# Engineering a nanobody against the MSP domain of motile sperm domain-containing protein 2

The target was the MSP domain of human motile sperm domain-containing protein 2.

Target sequence: LLHISPAEELYFGSTESGEKKTLIVLTNVTKNIVAFKVRTTAPEKYRVKPSNSSCDPGASVDIVVSPHGGLTVSAQDRFLIMAAEMEQSSGTGPAELTQFWKEVPRNKVMEHRLRCHTV

Starting nanobody, numbered sequentially rather than by an antibody scheme: QWQLVESGGGLVQAGGSLRLSCTASGFTFGFLRMGWYRQTAGNEREWVALIATSGFTIYADSVKGRFTISRDNAKNTVYLQMNSLKPEDTAVYYCTAEGYDSSRRRFVLYWGQGTPVTVSS

In silico complex, binder last:
């Protein structure tokens, strides 16, 4: 459905500007738009951008994850990516995505879990 | 078939510089994360840096400010410019790329064979 990078662990490092971040790359290998959302066990700790969106067929989306200033990444923190194909699409705005998630059968939802690596 | 070919390692004096390169070939997708790890004798492999297809980069704290990762997406090549080298940077440096493993039906991290770097004091 989606190819997800990294496969198992997030490594948080520093950008050239010194910001602490990690990157998740989603690649849609289907012929349909894929809706996705990202959840975490520590939602007040992390900014996830974007956290609820869609990916066009054949496209990739970068998801940037960063802890808010002063907060430390824990090896106990988890991220979950949920994804499903939108076989009938009337648009991908926030309302359309909200309705899609209400209606999508659970057996059509892919889940992928990521751990956090700490040094 | 997947191939990661590293080059640029060697012996250098402390304070010196080296540039590592790694070319990935045999990918069925043009969308890969590439990066570098290193391993000293008797220790676990340590992550050093990554770069996404988009150009997004992040570094381990131990190398930030001294090392720069870059890539040429057209050549599927990643570079690691290592400046102000210290004896503690001595390690085998491994190129990594994420690729699709059809038997596992997911992305996995693939490793090069490694290029040794020795920094003498």
């Amino acid at each position: 459905l989606l190819h997800i990078s990294p496969a198992e662990e997030l490594y948080f490092g520093s950008t050239e500007s010194g910001e602490k971040k990690t990157l998740i790359v989603l690649t849609n290998v289907t012929k349909n738009i894929v809706a996705f959302k990202v959840r975490t066990t520590a939602p007040e700790k992390y900014r996830v951008k974007p956290s609820n969106s869609s990916c066009d067929p054949g496209a990739s989306v970068d998801i940037v994850v960063s802890p808010h200033g002063g907060l430390t990444v824990s090896a106990q923190d988890r991220f979950l990516i949920m994804a499903a194909e939108m076989e009938q699409s009337s648009g991908t705005g926030p309302a359309e995505l909200t309705q899609f998630w209400k209606e999508v059968p659970r057996n059509k939802v892919m889940e992928h879990r990521l751990r956090c690596h700490t040094v | 078939q997947w191939q990661l070919v590293e080059s640029g390692g060697g012996l250098v004096q402390a304070g010196g510089s080296l540039r590592l390169s790694c070319t990935a070939s045999g990918f069925t997708f043009g969308f890969l994360r590439m990066g570098w790890y290193r391993q000293t004798a008797g220790n676990e492999r340590e992550w050093v840096a990554l770069i996404a297809t988009s150009g997004f980069t992040i570094y381990a704290d131990s190398v930030k400010g001294r090392f720069t990762i870059s890539r040429d997406n057209a050549k599927n090549t990643v570079y690691l410019q290592m400046n102000s080298l210290k004896p503690e940077d001595t390690a085998v440096y491994y190129c990594t790329a994420e690729g699709y493993d059809s038997s596992r039906r997911r992305f996995v991290l693939y490793w090069g064979q490694g290029t040794p770097v020795t920094v003498s004091s």

All structures and effects on binding were computed rather than measured, with each outcome reflecting how a prediction model judged the interface.

## 1. Y59→L

The CDR2 substitution Y59→L was predicted to be harmless, and the starting design remained the template, the best design so far. Leucine lost the tyrosine's hydrogen bond and packing with target E16 but kept the backbone-to-backbone hydrogen bond with target S14. Such a bond needs no particular side chain, which may explain the tolerance.

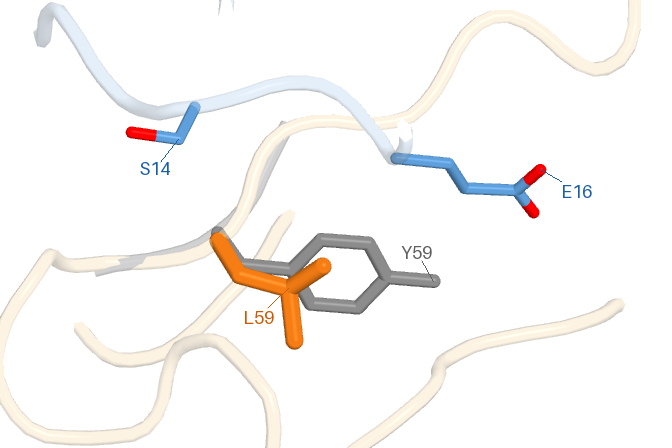
Y59→L near target S14 and E16, with the old side chain gray, the new one orange and target residues blue. Dashes in these pictures mark polar contacts in a single prediction; a bond that most other predictions lack is treated as absent in the text.

## 2. Y100→L

In CDR3, Y100→L was expected to leave binding about the same and was not kept. Leucine lay against target H3 as tyrosine had, suggesting that this contact did not require an aromatic ring. Elsewhere, the backbone of binder R105 gained a hydrogen bond to target H3, while binder Y59 lost its bond to target E16.

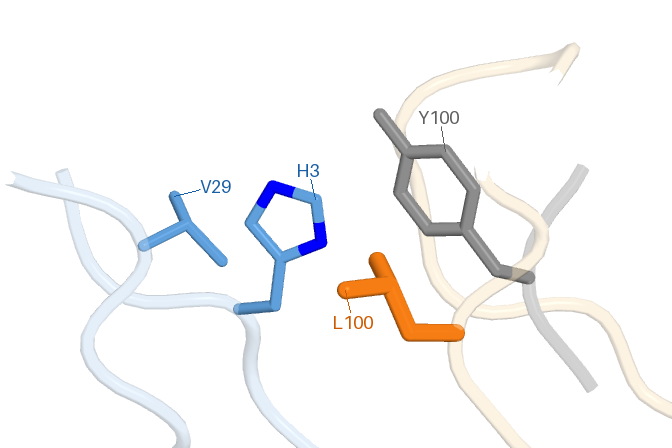
Y100→L with target H3 and V29, the old binder superimposed on the new pose.

## 3. R33→W

The candidate carrying R33→W in CDR1 was predicted to be neither a stronger nor a weaker binder, so the template stood. Arginine had donated hydrogen bonds to the backbone of target S5 and L23. The tryptophan could not be placed reliably, leaving the neutral result unexplained.

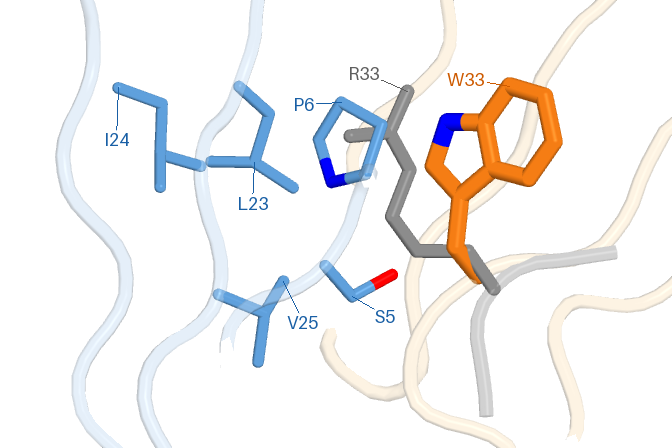
R33→W with target S5, P6, L23, I24 and V25.

## 4. I58→L

I58→L in CDR2 made little difference to predicted binding and was set aside. Isoleucine had touched target G13, S14, K21 and T22, whereas leucine, which branches farther from the backbone, met only K21 and T22. Binder W47 also lost contact with target Y11. New packing elsewhere, including binder L32 against target V25, may have compensated.

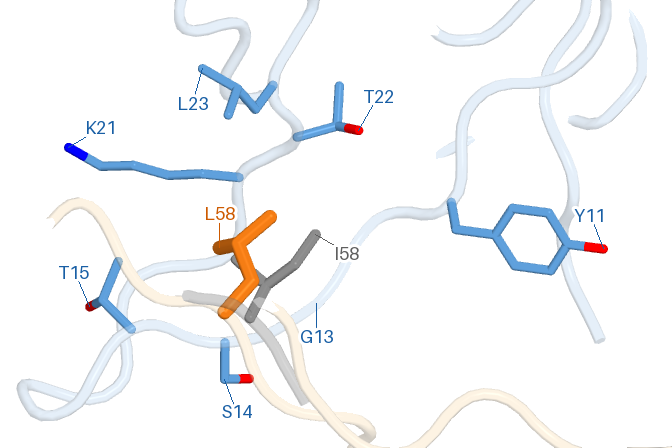
I58→L among target Y11, G13 to T15 and K21 to L23.

## 5. F107→Y

F107→Y in CDR3 was predicted to improve binding greatly, and this candidate became the template. Phenylalanine had rested against H3 and I4 on a target strand. Tyrosine kept those contacts and extended to target S5, while binder L32 gained packing with target V25.

The substitution added only a hydroxyl group. A longer, polar-tipped aromatic side chain plausibly suited a surface that combines histidine, isoleucine and serine, although no hydrogen bond from the hydroxyl was seen.

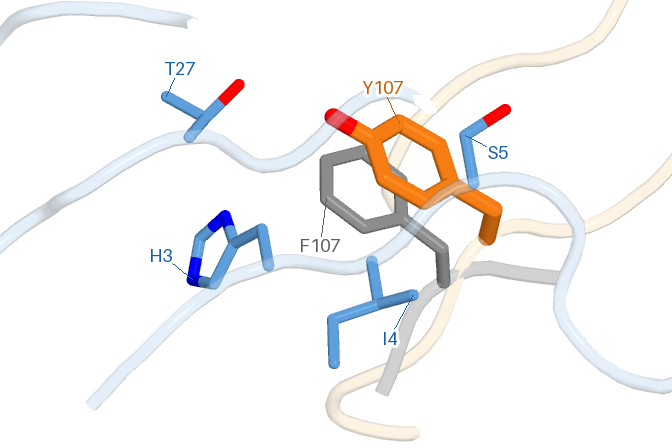
F107→Y with target H3, I4, S5 and T27.

## 6. Y100→F

Y100→F was predicted to be harmless but offered no advantage, so it was not adopted here. In the new template, this CDR3 tyrosine both packed against target H3 and hydrogen-bonded to it. Phenylalanine preserved only the packing, and binder R106 lost a salt bridge with target E8. Unlike the hydroxyl at binder position 107, this one appeared dispensable.

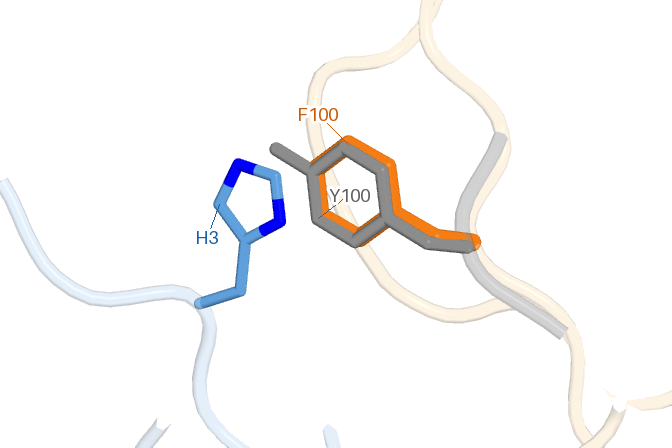
Y100→F beside target H3.

## 7. Y59→T

With Y59→T, expected binding was essentially unchanged, and the template was retained. The small, branched threonine made the same main-chain hydrogen bond to target S14 as tyrosine, again suggesting that the backbone mattered most here. In the binder framework, W47 gained contact with target F12 and D61 lost its hydrogen bond to target S14.

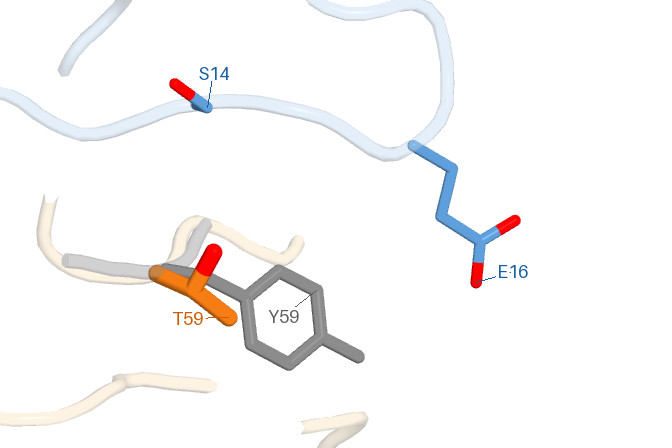
Y59→T with target S14 and E16.

## 8. F29→S, L32→Q and Y100→F

The candidate combining F29→S and L32→Q in CDR1 with Y100→F in CDR3 was expected to be a stronger binder, and all three substitutions entered the template. Binder position 29 had no consistent target contact before or after. At position 32, leucine had touched target V25, while glutamine reached both V25 and S5. Binder F100 stayed against target H3 without the tyrosine's hydrogen bond.

Glutamine's methylene groups and polar amide could suit adjacent valine and serine residues. However, although Y100→F had been neutral alone, this comparison could not assign the gain to any one substitution.

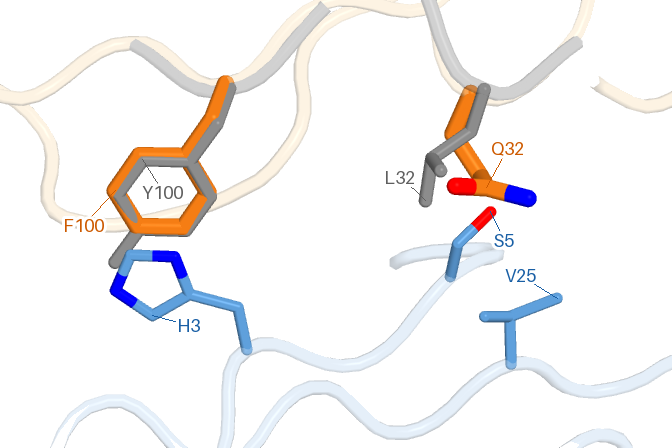
L32→Q and Y100→F with target H3, S5 and V25.

## 9. R33→Y

R33→Y in CDR1 was predicted to impair binding and was rejected. Arginine had hydrogen-bonded to the backbone of target S5 and L23, bonded to the S5 side chain and lain against target P6. Tyrosine retained the P6 packing and the L23 bond but lost the bonds to S5.

A single hydroxyl probably could not bridge the two target strands as arginine's branched guanidinium group did. Because tryptophan had been tolerated in an earlier template, arginine could not be called indispensable.

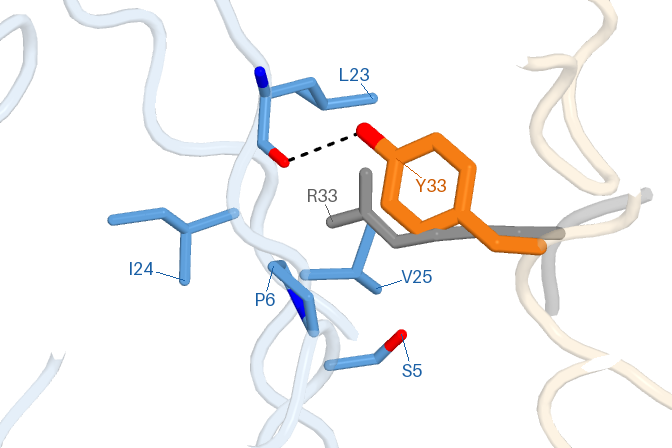
R33→Y with target S5, P6, L23, I24 and V25.

## 10. Y59→H

Y59→H was predicted to be harmless, and the template kept its tyrosine. Like leucine and threonine, histidine maintained the backbone pairing between CDR2 and target S14. Binder R33 gained packing with target S5 and binder F56 lost it with target K21, with no evident net effect.

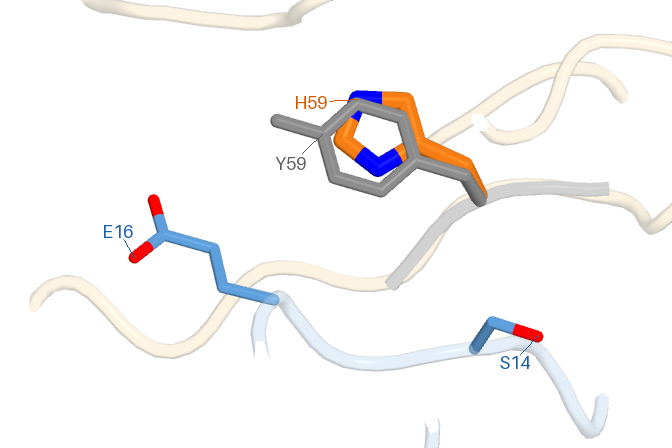
Y59→H with target S14 and E16.

## 11. T57→A

T57→A in CDR2 was predicted to be slightly helpful and was carried forward. Both threonine and alanine only grazed target S14 and T15. The substitution trimmed a branched, polar side chain at the margin of the interface, but the contacts did not account for the small gain.

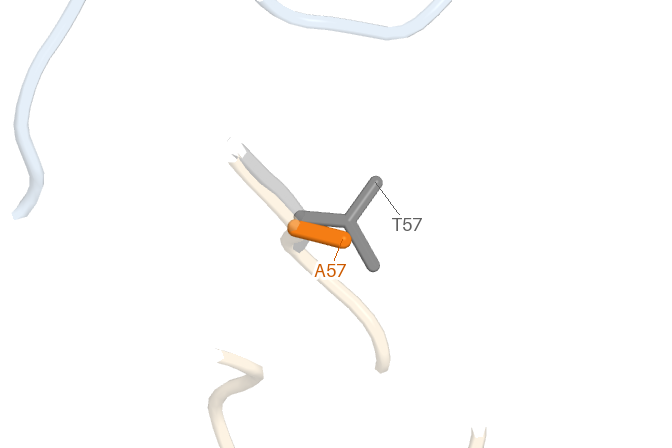
T57→A, with no target residue near enough to be drawn.

## 12. Q32→L

The reversion Q32→L was expected to give a weaker binder, so glutamine stayed. Both side chains lay against target S5 and V25. Farther away, binder R106 exchanged its packing against target E8 for a hydrogen bond to the backbone of target A7.

This candidate isolated one member of the earlier triple substitution and supported a contribution from glutamine. Since the same target residues were touched, the preference may have reflected polarity or shape, with an amide better suited than a hydrocarbon branch to the neighboring serine.

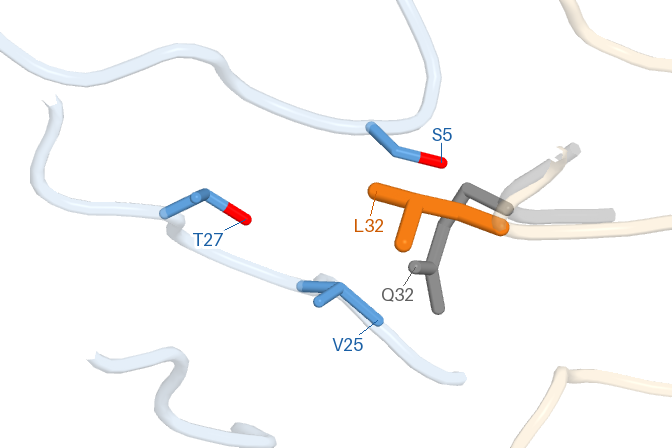
Q32→L with target S5, V25 and T27.

## 13. R105→G

R105→G in CDR3 was predicted to have little effect on binding and was not retained. Neither residue made a lasting contact with the target, although the adjacent binder R106 lost its packing against target E8. The long, charged side chain at position 105 apparently added little to the interface.

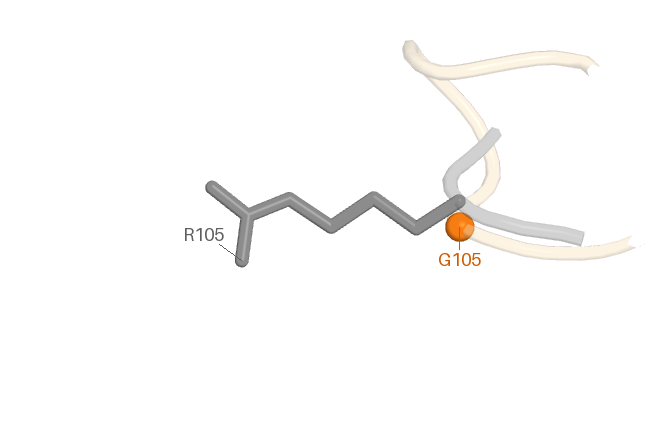
R105→G, with no target residue close enough to appear.

## 14. G30→S, T53→R and L109→K

Together, G30→S in CDR1, T53→R in CDR2 and L109→K in CDR3 were predicted to be very harmful, and the candidate was discarded. None of these positions consistently touched the target in either design, yet the interface shifted. Binder Q32 lost its packing with target S5, and binder R33 lost a hydrogen bond to target S5 and its contact with target P6. New contacts, including binder Q32 with target S60, did not make up the difference.

Replacing a flexible glycine or adding positive charges might have altered the loops indirectly, but the individual effects could not be separated.

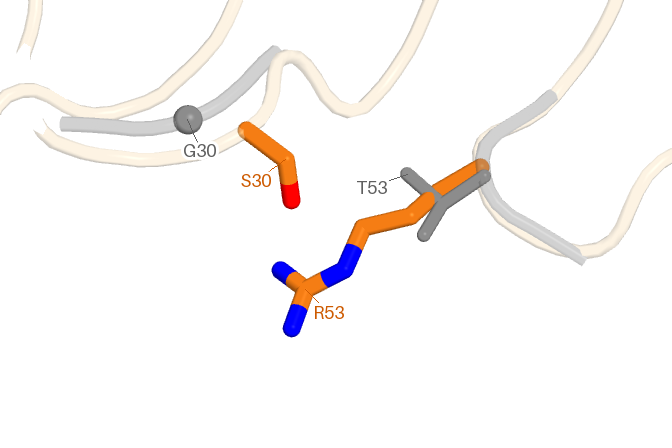
G30→S and T53→R, with the old binder superimposed on the new pose and no target residue near enough to be drawn.

## 15. A52→L

A52→L in CDR2 was predicted to be harmless, leaving the template as it was. Alanine had scarcely reached target L23, whereas leucine packed against it. Other contacts were traded: binder F56 moved from target T22 to T15, and binder Y59 bonded to target E16, while binder K64 and R106 lost packing with target S14 and E8, respectively. These losses may have offset the new hydrophobic contact.

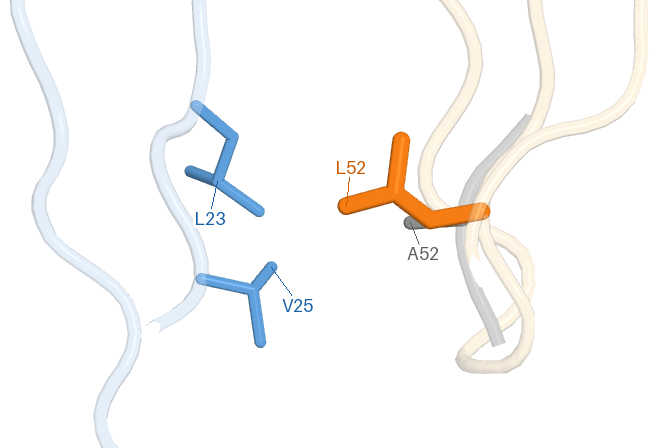
A52→L with target L23 and V25.

## 16. Y59→H

Y59→H, now tested in the template containing A57, again left predicted binding about the same and was not kept. Histidine preserved the main-chain pairing with target S14 and added another hydrogen bond to that residue's backbone. An extra bond can bring little benefit when it merely replaces one to water, as may have happened here.

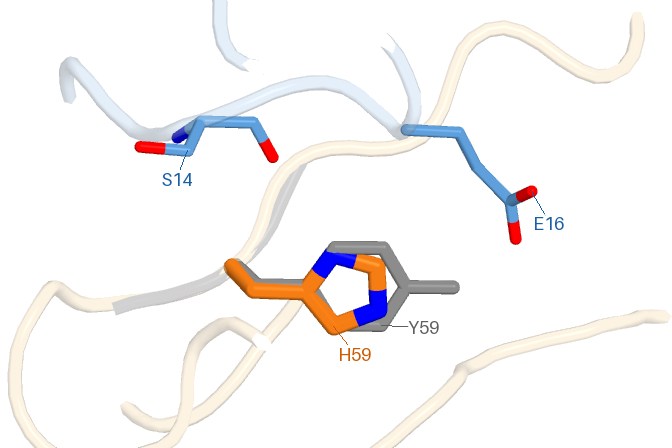
Y59→H beside target S14 and E16.

## 17. Y107→M

Y107→M in CDR3 was predicted to impair binding, and tyrosine was retained. Methionine touched target H3 and I4 but missed S5, and binder Y37 lost both its hydrogen bond and its packing with target Y11. Methionine and phenylalanine had each failed to reach target S5 and each fared worse than tyrosine, suggesting that coverage of this whole stretch of strand mattered.

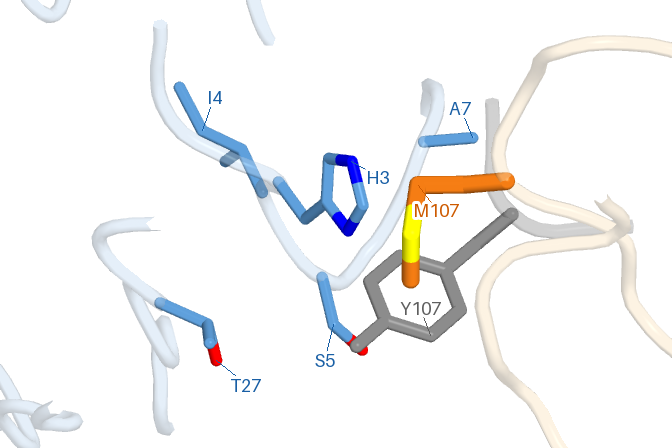
Y107→M with target H3, I4, S5, A7 and T27.

## 18. Q32→Y

The candidate with Q32→Y in CDR1 was expected to be a much weaker binder and was rejected. Tyrosine kept the contact with target S5, gave up target V25, and instead lay against target H3 and T27, hydrogen-bonding to H3. Binder R33 lost its packing with target P6, binder Y37 its hydrogen bond to target Y11, and binder R106 its packing with target E8. The bulky ring seemed to make its new contacts at the expense of the surrounding interface.

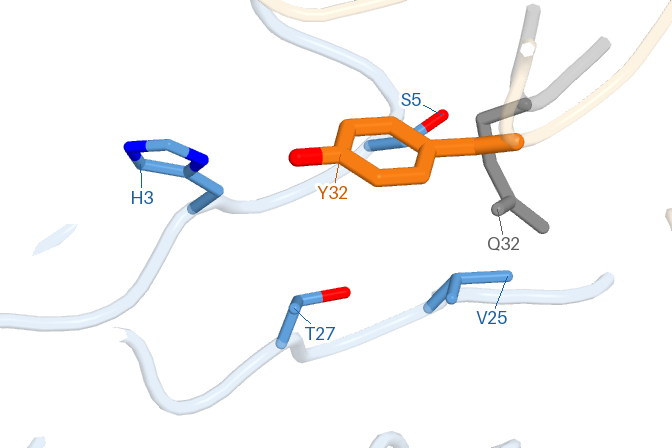
Q32→Y with target H3, S5, V25 and T27.

## The final design and what the predictions favored

The best design was candidate 11, which carried F29→S, L32→Q, T57→A, Y100→F and F107→Y. It was expected to be a much stronger binder than the starting nanobody, and its interface was predicted with confidence.

Final sequence: QWQLVESGGGLVQAGGSLRLSCTASGFTSGFQRMGWYRQTAGNEREWVALIATSGFAIYADSVKGRFTISRDNAKNTVYLQMNSLKPEDTAVYYCTAEGFDSSRRRYVLYWGQGTPVTVSS

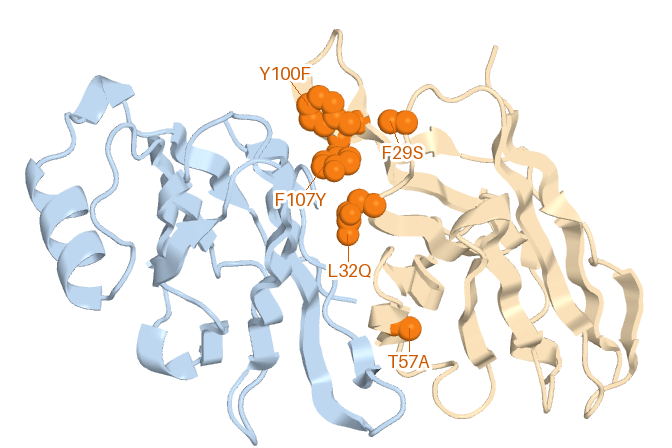
The final complex, with the target pale blue, the binder pale orange and side chains that differ from the start as orange spheres.

The clearest preferences lay around the target strand from H3 to S5. There the predictions favored tyrosine at binder position 107 to span the strand, glutamine at 32 to meet target S5 and V25, and arginine over tyrosine at 33 to bridge target S5 and L23. Binder E98, which was never varied, also hydrogen-bonded to target S5. Binder position 100 accepted either an aromatic ring or leucine against target H3.

The rest of the modelled interface rested on binder Y37 and W47 around target Y11, binder F56 along target K21 to L23, and binder I58 along target G13 to T15. Salt bridges joined binder D61 to target K20 and binder R106 to target E8. Of these binder positions only 58 was varied, and it tolerated leucine. Binder position 59 paired with target S14 through its backbone and accepted every side chain tried.

The predictions disfavored leucine and especially tyrosine at binder position 32, phenylalanine or methionine at 107, and the combination of G30→S, T53→R and L109→K. Overall, they favored preserving the fit around target S5 over adding contacts elsewhere.